# Side-chain replacements in a nanobody against 8-oxo-dGTP diphosphatase

The target is a bacterial 8-oxo-dGTP diphosphatase.

Target sequence: MNEHPEPLECVAALVVKDGTLLAEERKLTKKVMPGAIALPGGHVERGEKAEDAIRRELQEELGIVPIHLEYICTLLHRAQEFRKLHYFAVTRWKGSIGNHEAASLRWLPMTESRRLDLDVDRLAVSEYCRIYRDM

Starting nanobody, numbered sequentially: QVQLVESGGGLVQAGGSLRLSCAASGSIFSIYTMGWYRQAPGKQREVVATSYSDGDLYYADSVKGRFTISRDNDKNTVDLQMNNLKPEDTADYYCRAVGTLRDGTQGLYWGQGTQVTVSS

Computed backbone of the complex, before any changes:
Amino acid sequence: MNEHPEPLECVAALVVKDGTLLAEERKLTKKVMPGAIALPGGHVERGEKAEDAIRRELQEELGIVPIHLEYICTLLHRAQEFRKLHYFAVTRWKGSIGNHEAASLRWLPMTESRRLDLDVDRLAVSEYCRIYRDM
Amino acid sequence: QVQLVESGGGLVQAGGSLRLSCAASGSIFSIYTMGWYRQAPGKQREVVATSYSDGDLYYADSVKGRFTISRDNDKNTVDLQMNNLKPEDTADYYCRAVGTLRDGTQGLYWGQGTQVTVSS
Repeated sequence: MNEHPEPLECVAALVVKDGTLLAEERKLTKKVMPGAIALPGGHVERGEKAEDAIRRELQEELGIVPIHLEYICTLLHRAQEFRKLHYFAVTRWKGSIGNHEAASLRWLPMTESRRLDLDVDRLAVSEYCRIYRDM
Repeated sequence: QVQLVESGGGLVQAGGSLRLSCAASGSIFSIYTMGWYRQAPGKQREVVATSYSDGDLYYADSVKGRFTISRDNDKNTVDLQMNNLKPEDTADYYCRAVGTLRDGTQGLYWGQGTQVTVSS
């Protein structure tokens, strides 16, 4: 049988403010990593480009419209689903962040990124910090 | 699959102590975190303490100085020593682990919980 399915296309955002990033606590009812402290994001829909998907997800989950999106990296993640995650940094946006989907939201200092449960989320934060640390 | 089994809960008077234990079993390649969360009736589940694979520790402010987490990487166990217990510590306590299976699959696992009741 097929033991290496094609990964599902997904997006996630590093929403960055004053040396912190926005993390969510996933609801315990979620299929993938229930209760995890993770970066906000979701699946790319059929026919949707990754950048359009992250804009849609940020609107739906947080109620914001990004002014600046920066592609960071793409990583594969094996969990209850096999996913390909395209990570974007969001440093400026319109609107006020609200919680429309997660169990909770919090701002984590970049220095506490170890608290993100997904290994790929931690790698994406590390890549962001590597590129922009001394800017 | 990974299973987490907690033990050590019970009824104790304020000022007393309890020790919780949790053992992880299954097809584990590595464990990133092992720790304890708790949930009082009508409240959200909250972190109590976390032990990271590099030896770093995290404690919620409400338990600092009173609770001590310890981890045995050889046995894949994590214990929570709870001293100077207060009625506010009354909750179901859940073991939580984040790790990677031998096939590369990452998972987050919860135990079934153990009840701690602190009477005044």

Every structure and binding effect here is a computational prediction, with no experimental measurement behind it.

1. We begin with Asp103Tyr + Gly107Arg in the binder's CDR3, where the old residues graze target Arg78 and Met33, respectively. The pair is predicted to destabilize the complex, so the starting nanobody remains our working design. Arg107 gains a hydrogen bond to the target's Ala79 backbone, but binder Tyr32 and Gln44 lose their contacts. Added bulk may shift the whole binder.

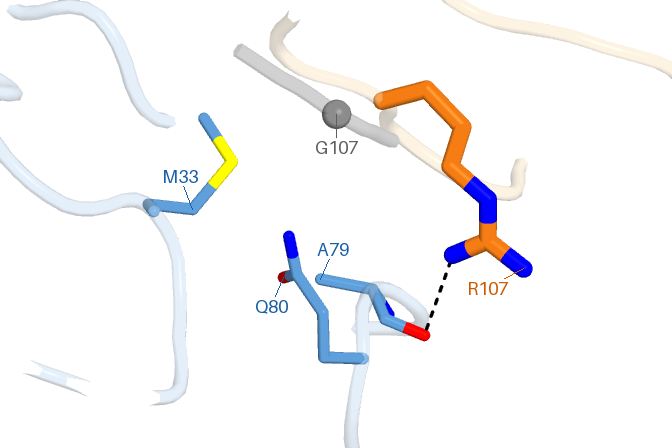
Gly107Arg near target Met33, Ala79 and Gln80, with old side chains gray, new ones orange and target residues blue. Dashes in these pictures mark polar contacts in a single prediction; some don't hold up in repeat predictions, and the text doesn't count them.

2. Next comes Tyr32Ile + Tyr52Ile. In CDR1, Tyr32 hydrogen-bonds to the target's Arg114 backbone and lies against its Arg122; in CDR2, Tyr52 rests on Arg114. Strong destabilization is predicted. Ile52 still meets Arg114, but Ile32 hardly reaches Arg122 and has no hydroxyl for the hydrogen bond, a plausible source of the loss.

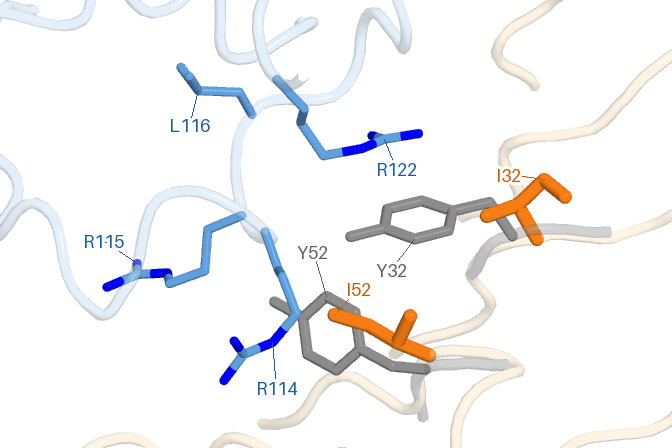
Tyr32Ile + Tyr52Ile beside target Arg114, Arg115 and Arg122.

3. Tyr32Asp + Tyr52Leu replaces the same tyrosines, which face target Arg114 and Arg122. This is predicted to destabilize the complex. Leu52 keeps touching Arg114 and Asp32 forms a salt bridge with Arg122, yet binder Gln44 and Trp110 lose their hold. A charge pair seems an incomplete substitute for tyrosine's ring and hydroxyl.

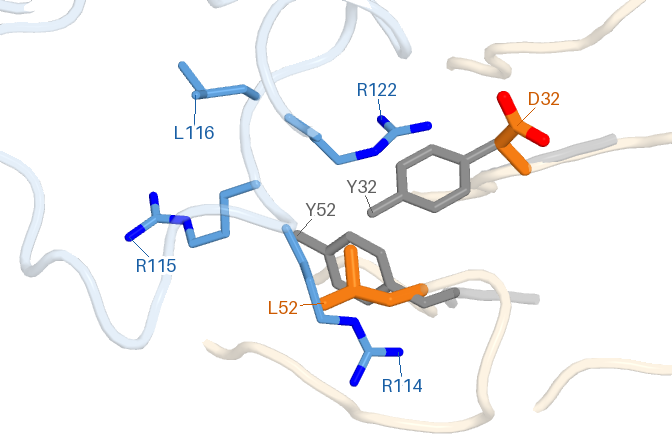
Tyr32Asp + Tyr52Leu beside target Arg114, Arg115 and Arg122.

4. Now consider Tyr58Ile + Gln106Ala. CDR2's Tyr58 leans on target Arg115. CDR3's Gln106 touches target Met33 and hydrogen-bonds to His77 and the backbones of Arg78, Asp117 and Asp119. Predicted stability is essentially unchanged, and the working design stays. Ile58 still contacts Arg115, while Ala106 touches His77 and retains the backbone-to-backbone bond with Arg78, which may matter more than glutamine's side-chain bonds.

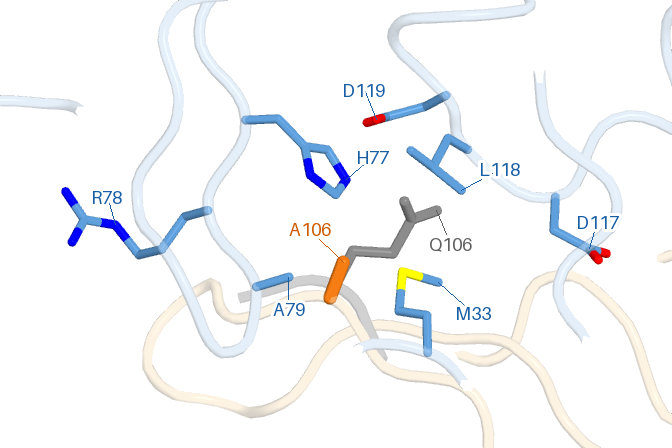
Gln106Ala among target Met33, His77, Arg78, Asp117 and Asp119.

5. Arg96Ser + Gly104Asp alters CDR3. Arg96 forms a salt bridge with target Asp117 and a hydrogen bond to the Gly35 backbone, while Gly104 only brushes target Arg78. The complex is predicted to be greatly destabilized, and no reliable binding arrangement emerges. Serine lacks arginine's reach and charge, although losing the glycine could also be responsible.

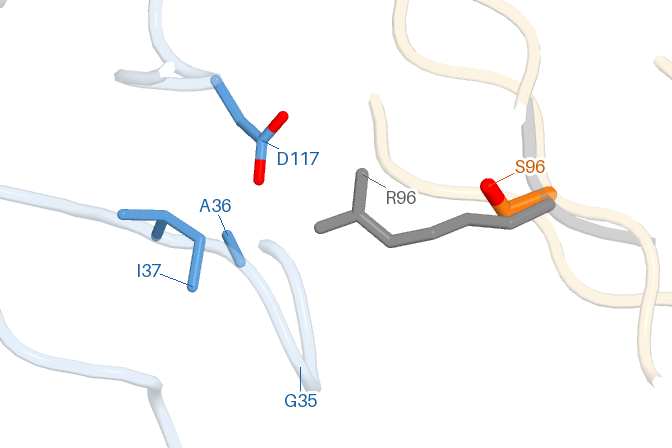
Arg96Ser, laid onto the working design's pose, near target Gly35 and Asp117.

6. In Leu57Thr + Gly104Leu, CDR2's Leu57 has no lasting target contact and Gly104 skims target Arg78. The prediction is a large destabilization. Neither new residue adds a contact. Binder Tyr58 gains a hydrogen bond to target Arg115, but binder Tyr32 disengages and Arg96 loses its bond to target Gly35. The cause may be indirect, perhaps a loop shape that needs glycine.

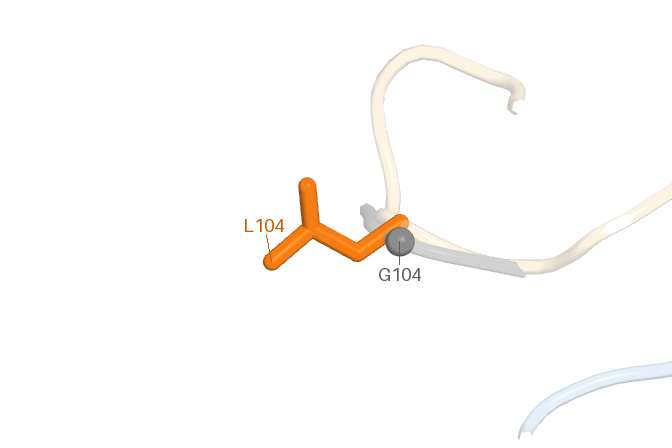
Gly104Leu, with no target residue close enough to be drawn.

7. Tyr52Phe + Val98Asp changes the binder residues resting on target Arg114 and Asp117, respectively. Together they are predicted to destabilize the complex severely, leaving its arrangement uncertain. Phenylalanine removes only a hydroxyl, whereas Asp98 would put a negative charge in CDR3 beside Asp117, making repulsion the likelier explanation.

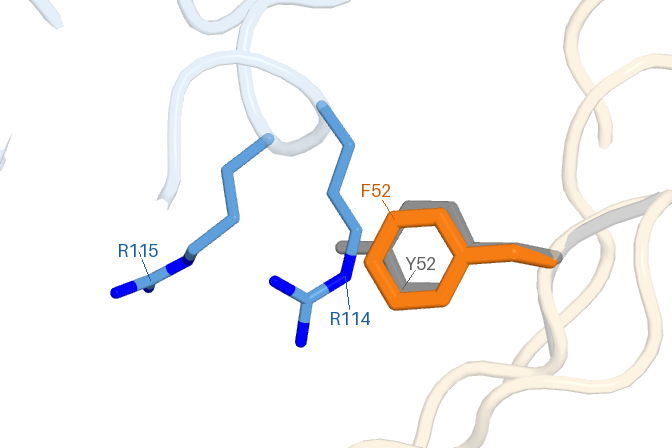
Tyr52Phe, laid onto the working design's pose, near target Arg114 and Arg115.

8. With Tyr52Thr + Arg96Leu, we replace the ring against target Arg114 and the arginine that engages target Gly35 and Asp117. Heavy destabilization is predicted, with no dependable placement of the binder. Leucine can supply neither of Arg96's polar interactions. Alongside trial 5, this suggests the arginine matters, though neither trial isolates it.

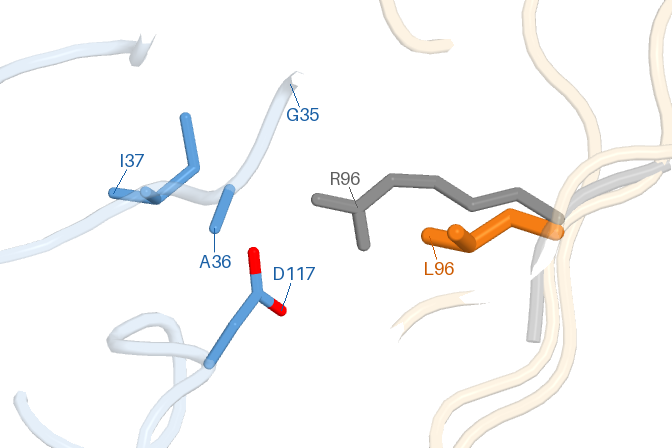
Arg96Leu, laid onto the working design's pose, near target Gly35 and Asp117.

9. Tyr52Leu + Gln106Ile involves the tyrosine on target Arg114 and the glutamine bonded to target His77 and nearby backbone. The replacements are predicted to destabilize the complex sharply, and the model settles on no clear arrangement. Isoleucine branches close to the backbone and may fit poorly in this largely polar site.

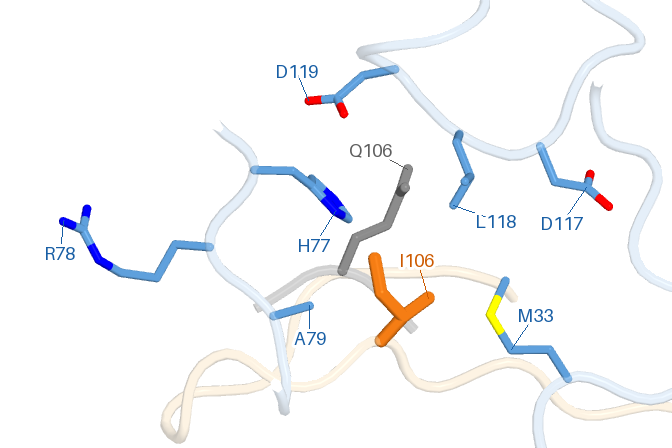
Gln106Ile among target Met33, His77, Arg78, Asp117 and Asp119.

10. Then comes Leu57Ile + Gly107Ser. Leu57 makes no consistent target contact, and Gly107 grazes target Met33. Here the prediction is destabilization. Neither new side chain engages the target. Despite small gains elsewhere, binder Tyr32 loses its contacts and Arg96 its bond to target Gly35. Trial 6, which also replaces Leu57 and a glycine, shares these losses, so either kind of change could disturb the loops.

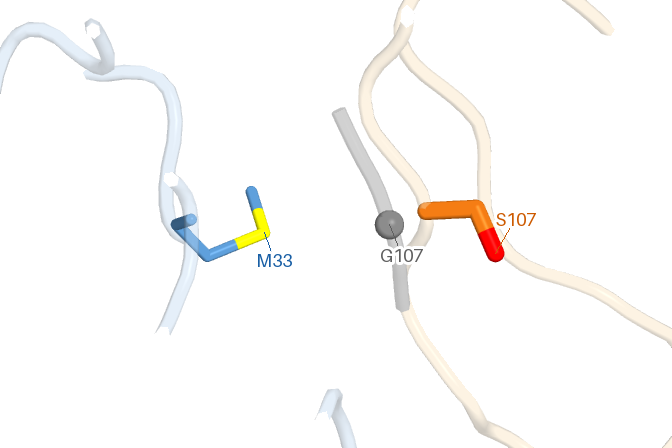
Gly107Ser near target Met33.

11. Gln106Ala + Leu108Phe replaces the glutamine at target His77 and the CDR3 leucine nestled against target Met33 and Ala36. A major destabilization is predicted, without a trustworthy binding arrangement. Since Ala106 is tolerated in trial 4, suspicion falls on Phe108, whose ring may be too large for the leucine's space.

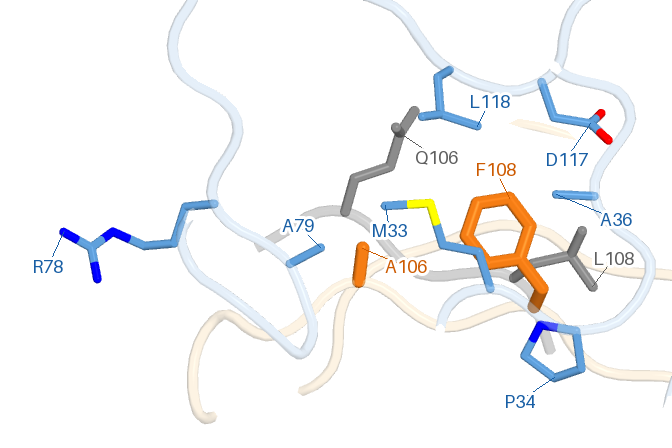
Gln106Ala + Leu108Phe near target Met33, Ala36, Arg78 and Asp117.

12. In Thr33Ala + Gln106Glu, CDR1's Thr33 has no persistent target contact, while Gln106 touches target Met33 and bonds to His77 and neighboring backbone. This pair is predicted to stabilize the complex and becomes the working design. Ala33 stays off the target. Glu106 keeps those interactions except the bond to target Asp117, and now presses against target Asp119 despite their like charges. The contacts do not clearly explain the gain, and either replacement could contribute.

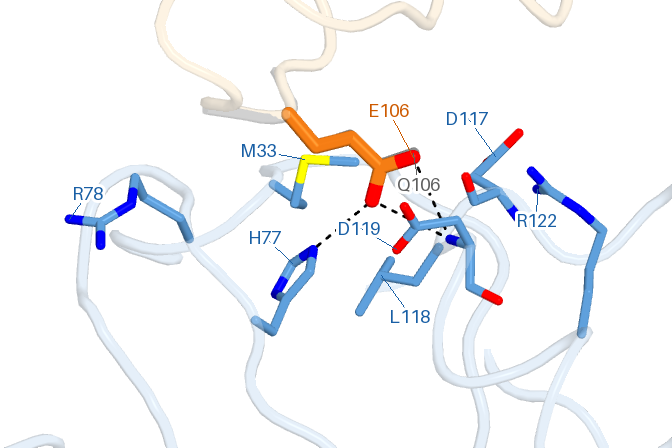
Gln106Glu among target Met33, His77, Arg78, Asp119 and Arg122.

13. Tyr52Leu + Asp56Thr acts on CDR2. Tyr52 now lies against target Arg114 and Arg115, and Asp56 forms a salt bridge with Arg114. Predicted stability hardly moves, so we keep the working design. Leu52 still touches Arg114, and Thr56 hydrogen-bonds to it. Apparently neither the ring nor the salt bridge is essential here.

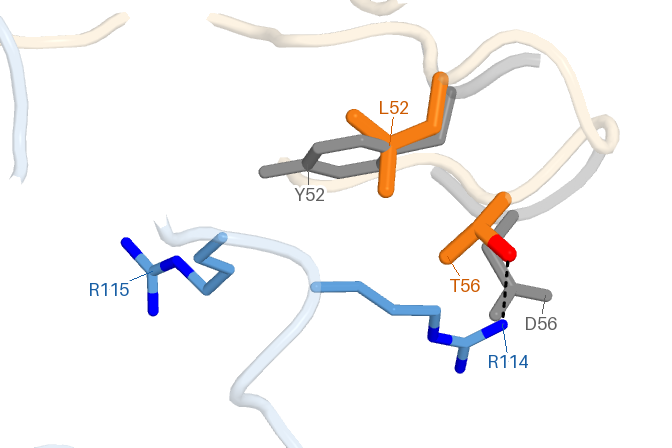
Tyr52Leu + Asp56Thr beside target Arg114 and Arg115.

14. Asp54Tyr + Tyr58Leu also lies in CDR2, where Asp54 has no regular target contact and Tyr58 rests on target Arg115. Stabilization is predicted, and both replacements enter the working design. Tyr54 takes over packing against target Arg114 from binder Tyr52 and Asp56, while Leu58 scarcely reaches Arg115. A ring against arginine's flat, charged group could explain the gain, though Tyr54 is not tested alone.

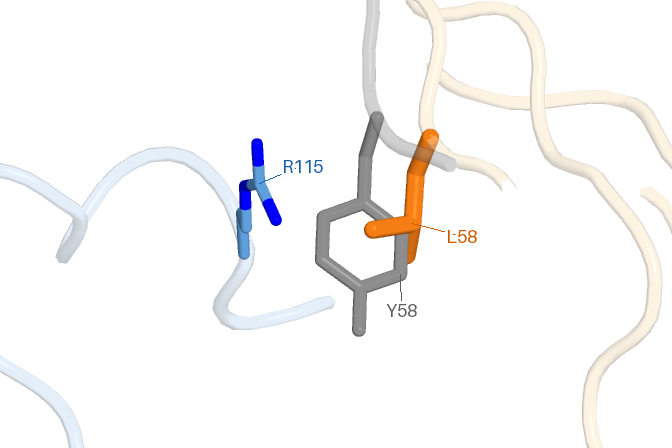
Tyr58Leu beside target Arg115.

15. Tyr52Leu + Val98Ile replaces the binder residues now touching target Arg115 and Asp117, respectively. The complex is predicted to be strongly destabilized. Ile98 still meets Asp117, but Leu52 moves to target Arg114, where binder Tyr54 loses contact. Hydrogen bonds from binder Tyr32 to target Arg122 and binder Arg96 to target Gly35 also disappear. Leu52 is tolerated in trial 13, so it may compete with the newer Tyr54, or Ile98 may crowd its neighbors.

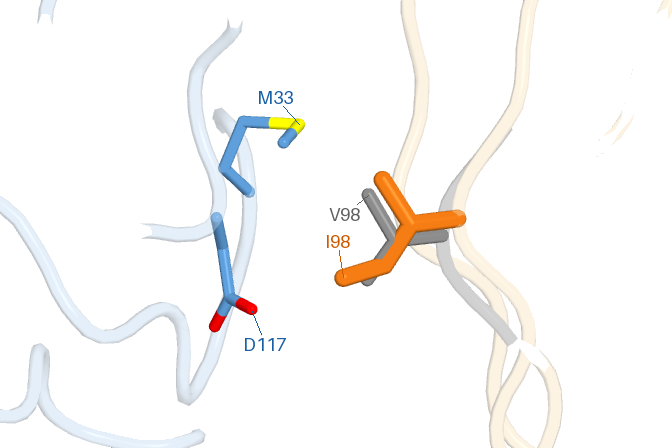
Val98Ile near target Met33 and Asp117.

The best design overall comes from trial 14 and carries Thr33Ala + Asp54Tyr + Tyr58Leu + Gln106Glu. It is predicted to form a more stable complex than the starting nanobody, with a confidently modelled interface.

Final sequence: QVQLVESGGGLVQAGGSLRLSCAASGSIFSIYAMGWYRQAPGKQREVVATSYSYGDLLYADSVKGRFTISRDNDKNTVDLQMNNLKPEDTADYYCRAVGTLRDGTEGLYWGQGTQVTVSS

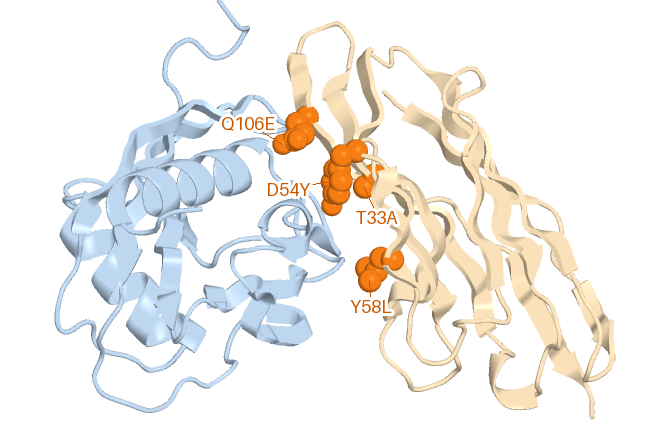
The final complex, with the target pale blue, the binder pale orange and side chains that differ from the start as orange spheres.

So what does this target want? With replacements always paired, individual preferences remain inferences. The predictions favor tyrosines against its helical arginines: binder Tyr32 at Arg122 and the Arg114 backbone, Tyr54 at Arg114 and Tyr52 at Arg115. Binder position 58 can be aliphatic, and position 56 need not be charged.

In CDR3, they favor Arg96 for its reach and charge toward target Asp117 and Gly35, a compact Val98 beside Asp117, and Leu108 against target Met33 and Ala36. Position 106 pairs with the target's Arg78 backbone and accommodates glutamate, glutamine or, in one setting, alanine. Framework Gln44, Arg45 and Trp110, never varied, complete the interface at target Ala103, Leu28 and Pro34.

The predictions argue against removing binder Tyr32 or Arg96, adding charge or bulk at 98, or placing isoleucine at 106 or phenylalanine at 108. They also favor leaving Leu57, Gly104 and Gly107 alone, however little these touch the target.